# Minibinder variants against a Thalassospira biotin/lipoyl-containing protein

The target was a biotin/lipoyl-containing protein from an unclassified Thalassospira, possibly a single domain of it.

Target sequence: MNQRGGTYNVNMPNFGNLGTYSVVEIFVQPGQVVAVEQPLLTVEANKTSSEVSAPVQGVVGTIMVSVGDEVYSGACVMTINT

Starting binder: PSDEELIRAMRIIFNEVFRFTRRLRLIYERSFAELARRGYEASLAQMAILYRLIRELYREKMQ

Folding the sequences together gives this model.
Amino acid sequence: MNQRGGTYNVNMPNFGNLGTYSVVEIFVQPGQVVAVEQPLLTVEANKTSSEVSAPVQGVVGTIMVSVGDEVYSGACVMTINT
Amino acid sequence: PSDEELIRAMRIIFNEVFRFTRRLRLIYERSFAELARRGYEASLAQMAILYRLIRELYREKMQ
């Protein structure tokens, strides 16, 4: 296995809304170990809530957003150190 | 425990937790806490299965 540790950018998925999503709740803290599929945060648009989940296992690095922030699809919301 | 045993236990636990809260963070937290309290140990791969399961069950309930 030739994989090295690194930083994975967790980006806001395209949930189908063309505008922004508001960050409703953040489930994790910097330094926290997370598993694949573990919920990281929820967002809301037009009364619809959506969940952003960990795409890889690792340790949460920097969280780029706070509750109440507006984010577009594709924006980096946090990092996971693998 | 096998994946099937963990899935069966978590389905029961999810339904119990969902009677008391609709808050997704609490559903995840309390469901995994109760699984551990009942003596189940999940590997990291099994935890991913259980996170997906809770997500699916929640979507079904909120329809």
């Amino acid at each position: 296995m030739n994989q090295r540790g690194g930083t994975y950018n967790v980006n806001m998925p395209n949930f189908g809304n063309l505008g922004t999503y508001s960050v409703v709740e953040i489930f994790v803290q910097p330094g926290q170990v997370v598993a694949v599929e573990q919920p990281l945060l929820t967002v809301e648009a037009n009364k619809t809530s959506s969940e952003v989940s960990a795409p890889v296992q690792g340790v949460v690095g920097t969280i780029m957003v706070s509750v109440g922030d507006e984010v577009y699809s594709g924006a980096c919301v946090m990092t996971i150190n693998t | 425990p096998s994946d099937e045993e963990l899935i069966r236990a978590m389905r029961i636990i999810f339904n119990e937790v969902f009677r008391f809260t609709r808050r997704l963070r609490l559903i995840y937290e309390r469901s995994f806490a109760e699984l551990a309290r009942r003596g189940y140990e999940a590997s990291l791969a099994q935890m991913a299965i259980l996170y997906r399961l809770i997500r699916e069950l929640y979507r079904e309930k909120m329809q």

All structures and binding effects described here were computed, and confirming them would take experiments.

## Y51A

The starting binder served as the first template, the best design so far. Its Y51, in helix 3, lay against target loop residues E37, Q38 and P39 and hydrogen-bonded to Q38. Mutation to alanine was predicted to destabilize the complex severely. No reliable binding pose emerged, probably because a methyl group could replace neither the ring's broad surface nor its hydroxyl.

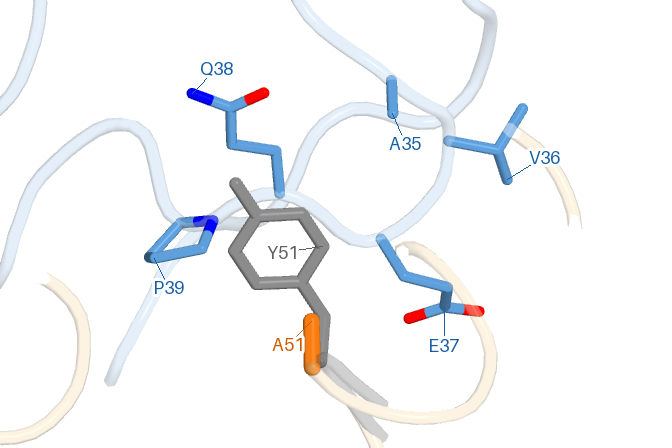
Y51A laid onto the template's pose near target A35 to P39, with the old side chain gray, the new one orange and target residues blue. Throughout, dashed lines are the polar contacts of just the one model drawn; the text goes by what most predictions agree on, which may be fewer bonds.

## M47L

Binder M47, also in helix 3, only grazed target A35. With leucine there, the variant came out far behind in the prediction and could not be placed confidently on the target. So faint a contact did not explain the loss, though branched leucine may have fitted poorly where flexible methionine could adapt.

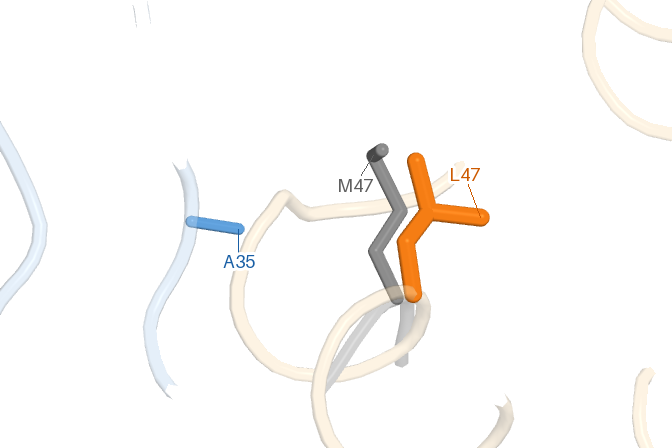
M47L overlaid on the template's pose beside target A35.

## R25F

In binder helix 2, R25 rested on target E25 and F27 and formed a salt bridge with E25. The phenylalanine variant was predicted to bind much worse, and its position on the target was uncertain. An aromatic ring might in principle have paired with target F27, but it offered nothing to the neighboring carboxylate, suggesting that the positive charge mattered.

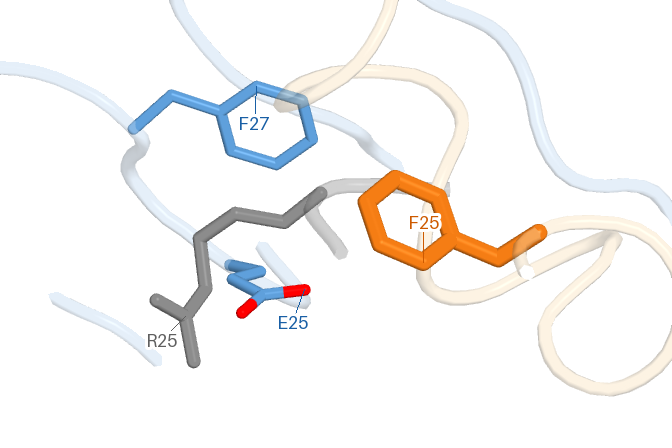
R25F superimposed on the template's pose with target E25 and F27.

## A45P

Binder A45, in helix 3, had no consistent contact with the target. Proline at this position was predicted to stabilize the complex, and the variant became the template. P45 made no steady contact either, so the interface did not explain the gain. Proline restricts the backbone and can suit a helix's opening turn, so it may have helped set the binder's shape.

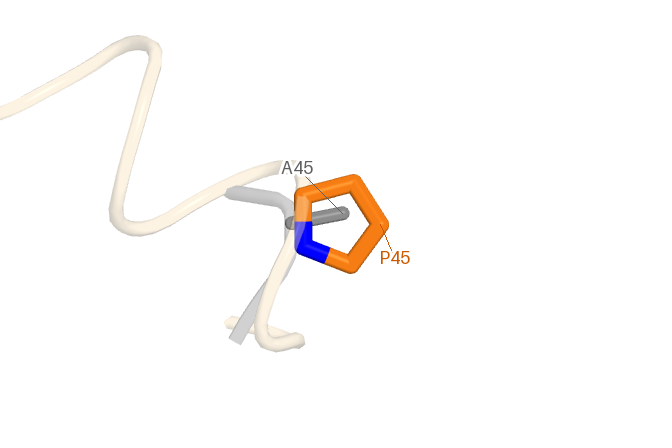
A45P, with no target residue close enough to be drawn.

## Y58R

Farther along binder helix 3, Y58 also lacked a steady target contact. The arginine variant came out ahead in the prediction, and Y58R was carried forward with A45P.

R58 only brushed target E51, but contacts shifted elsewhere. Binder L44 now packed against target V33 and A35, and binder Y51 reached A35. Meanwhile binder Y28, A48 and R55 lost their packing against target F27, E37 and E51, respectively. The gain may have come from this reseating, or from added positive charge near an acidic surface.

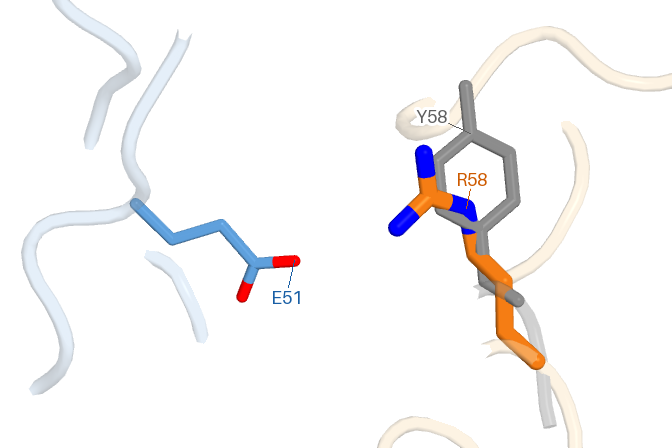
Y58R shown with target E51.

## R55N

Binder R55, in helix 3, formed salt bridges with target E37 and E51 and hydrogen bonds with the target's E37 backbone and S53. Replacing it with asparagine was predicted to weaken the complex greatly.

N55 made only glancing contact with target E37 and P39. Binder R59 picked up a salt bridge to target E51, but binder L24 and Y28 lost their hold on that glutamate, including the Y28 hydrogen bond. A short, neutral amide apparently could not sustain the network built around arginine.

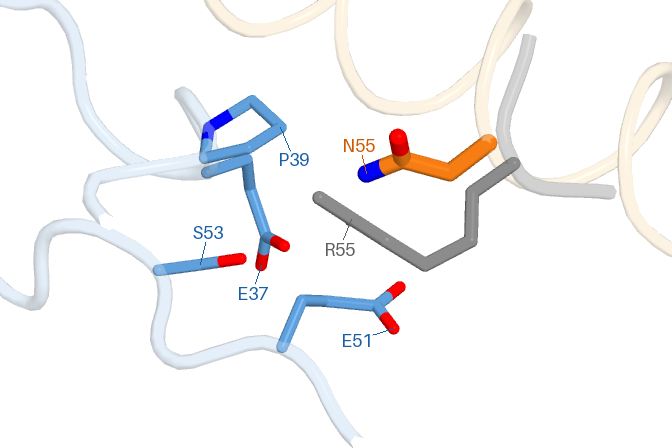
R55N among target E37, P39, E51 and S53.

## Y51D

In the current template, binder Y51 covered target A35, E37, Q38 and P39 and still hydrogen-bonded to Q38. The aspartate variant fell far behind in the prediction, with no dependable pose. Like alanine, it removed the ring, the likeliest shared cause, and it may also have been repelled by target E37.

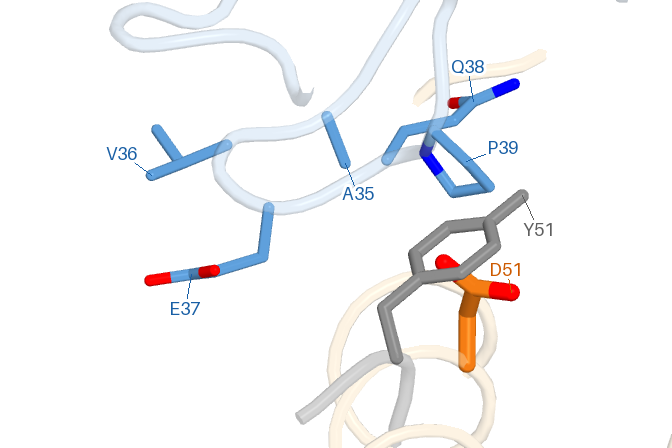
Y51D placed on the template's pose along target A35 to P39.

## L24K

Binder L24, in helix 2, sat against target F27 and E51. With lysine in its place, the binder was predicted to bind worse. K24 hydrogen-bonded to target S49 and binder Y28 regained contact with target F27, but the leucine's packing was gone and no salt bridge to target E51 appeared. Nonpolar contact seemed more useful here than another charge, even beside a glutamate.

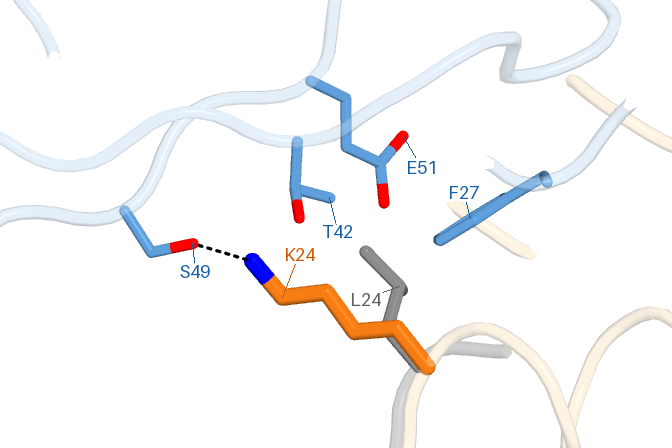
L24K with target F27, T42, S49 and E51.

## R52Q

From helix 3, binder R52 made a salt bridge with target E37. Glutamine was predicted to destabilize the complex substantially, and no convincing pose was found. Glutamine can donate hydrogen bonds but is shorter and uncharged, so the ion pair was probably important even with binder R55 engaging the same glutamate.

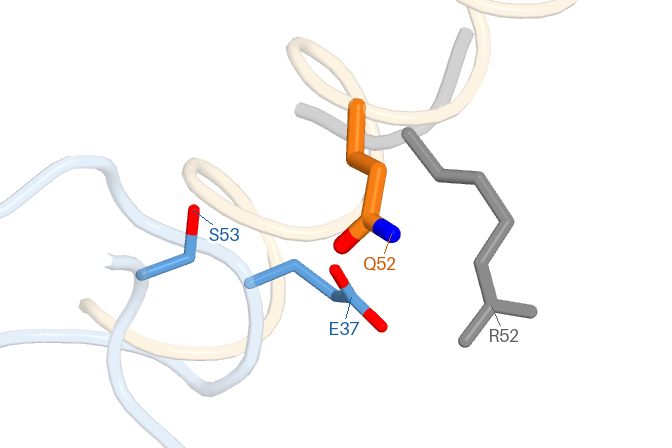
R52Q overlaid on the template's pose near target E37 and S53.

## R55H

This mutation put histidine in place of binder R55, the link between target E37, E51 and S53. The prediction left the variant far behind, without a well-defined binding mode. Histidine is mostly neutral at physiological pH and has less reach than arginine. Together with R55N, this suggested that hydrogen bonding ability was insufficient without length and positive charge.

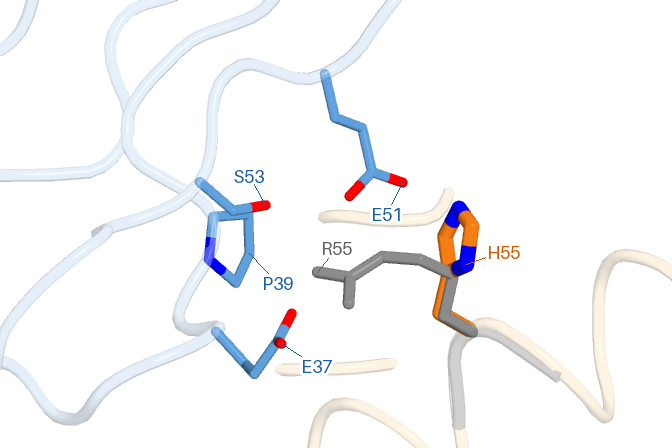
R55H superimposed on the template's pose with target E37, P39, E51 and S53.

## A48G

Binder A48, in helix 3, nestled against target V36. Glycine left predicted binding essentially unchanged, and the template kept its alanine. G48 lightly touched target A35, V36 and E37, while the salt bridge from binder R52 to target E37 disappeared. The methyl group seemed dispensable. Given R52Q, the contacts did not explain why losing that bridge was tolerated here.

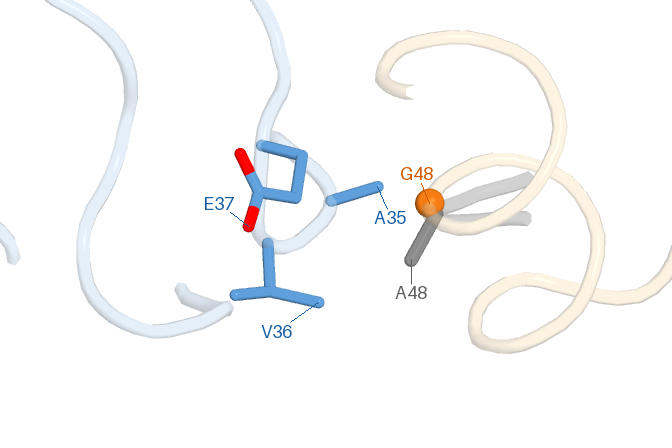
A48G beside target A35, V36 and E37.

## Y51T

Threonine was next to replace binder Y51, which spanned the target loop and hydrogen-bonded to Q38. This variant was predicted to bind far worse and yielded no trustworthy pose. Threonine kept a hydroxyl but held it much closer to the backbone. The results for alanine, aspartate and threonine all pointed to a need for tyrosine's size and reach.

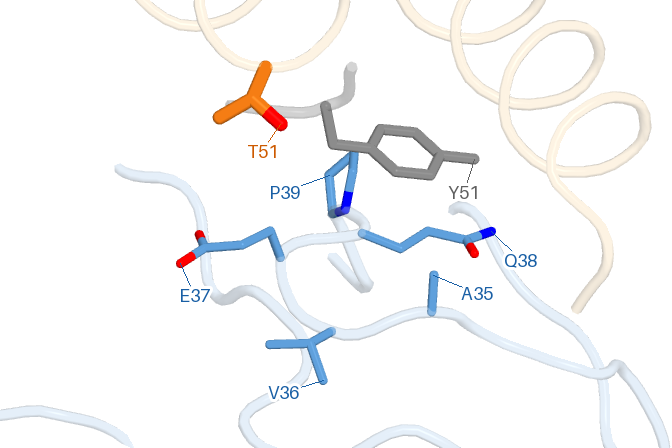
Y51T laid onto the template's pose along target A35 to P39.

## L44G

Binder L44, in helix 3, packed against target V33, A35 and Q57. A large destabilization of the complex was predicted when it became glycine. G44 had no lasting target contact, and binder Y51 lost its contact with target A35, although binder R55 regained packing on target E51. The likely cost was the loss of hydrophobic cover over target V33 and A35, perhaps compounded by a floppier helix.

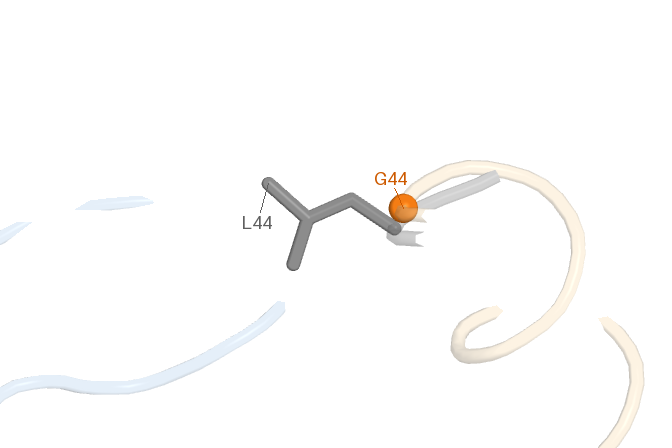
L44G with the old binder laid onto the new pose and no target residue near enough to be drawn.

## E29D

Binder E29, in helix 2, did not touch the target consistently. Shortening it to aspartate put the variant far behind in the prediction and left its pose unresolved. The charge was unchanged, and the contacts offered no explanation. Aspartate favors helices less than glutamate does, so it may have disturbed the segment carrying binder R25 and Y28.

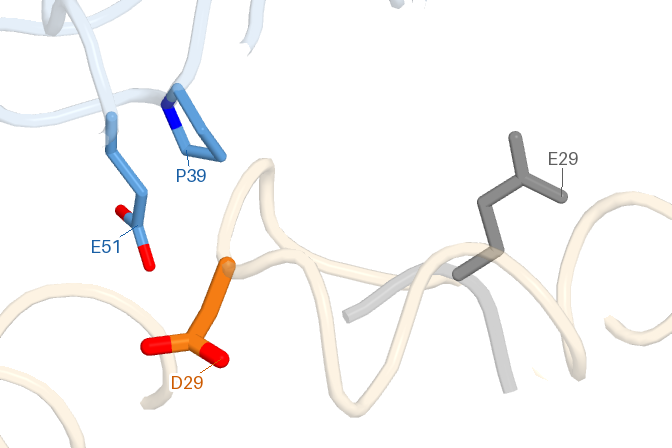
E29D placed on the template's pose near target P39 and E51.

## A48I

Here binder A48, the small residue against target V36, became isoleucine. The binder was predicted to bind much worse, and no credible pose resulted. Since glycine had been tolerated, crowding was the likely cause: helix 3 ran close to the target loop, leaving little room for a bulky, branched side chain.

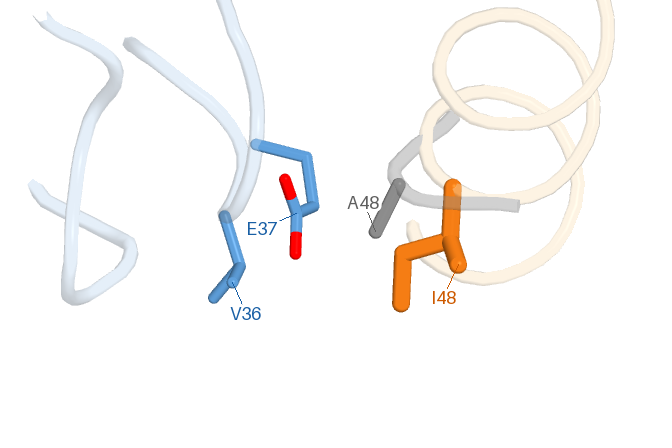
A48I overlaid on the template's pose beside target V36 and E37.

## F20K

Binder F20, in helix 1, had no persistent target contact. The lysine variant came out ahead in the prediction and became the template, retaining A45P and Y58R. K20 did not engage the target steadily either, leaving the gain unexplained by contacts. Long-range attraction to the acidic site or an effect on the binder's own fold were possibilities.

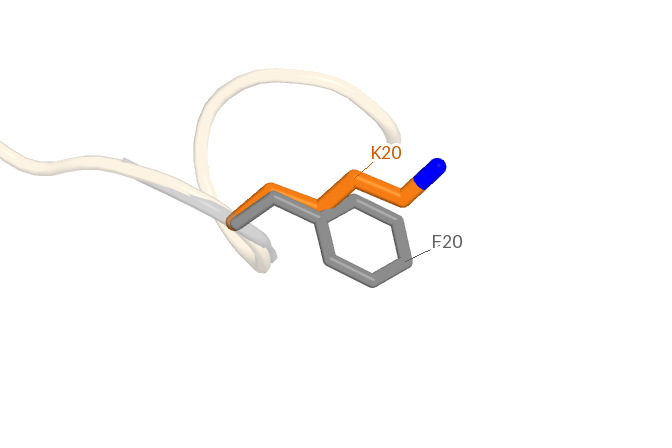
F20K, with no target residue within drawing range.

## R25N

Asparagine replaced binder R25, which packed on target E25 and F27 and was salt-bridged to E25. The complex was predicted to be far less stable. N25 still touched both target residues and hydrogen-bonded to E25, but the ion pair was lost. As with R25F, removing the positive charge was the most plausible cause.

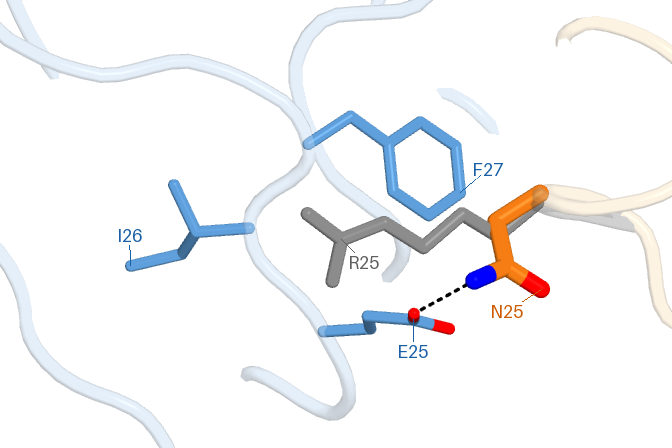
R25N with target E25, I26 and F27.

## The final design

The best design carried F20K/A45P/Y58R. It was predicted to bind much better than the starting binder, with a confidently modelled interface.

Final binder: PSDEELIRAMRIIFNEVFRKTRRLRLIYERSFAELARRGYEASLPQMAILYRLIRELRREKMQ

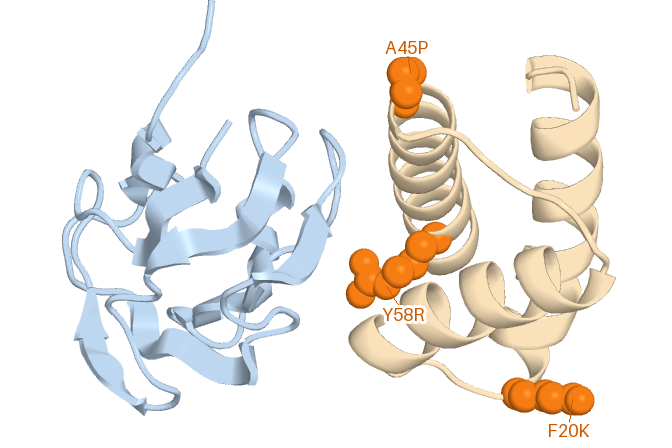
The final complex, with the target pale blue, the binder pale orange and side chains that differ from the start as orange spheres.

## What this target wants from a binder

The predictions favored arginines facing the target's glutamates: binder R25 at target E25, R52 at E37, and R55 between E37 and E51, where it also hydrogen-bonded to S53. Every neutral replacement tried at these positions was predicted to bind far worse, even when polar.

They also favored a large aromatic, binder Y51, across the target loop from A35 to P39, with a hydrogen bond to Q38. Hydrophobic side chains suited binder position 44, over target V33 and A35, and position 24, beside target F27. Binder position 48, against target V36, needed to stay small. Binder Y28 packed on target P39 and hydrogen-bonded to target E51, but was never mutated.

On these predictions, a binder should avoid neutralizing the interface arginines, shrinking its Y51 or L44, adding bulk at position 48 or putting lysine at position 24. Conservative changes near the interface also deserved caution, as M47L and E29D showed. The predicted gains came from binder K20, P45 and R58, all with little or no direct target contact, so the predictions favored preserving the central contacts while varying the positions around them.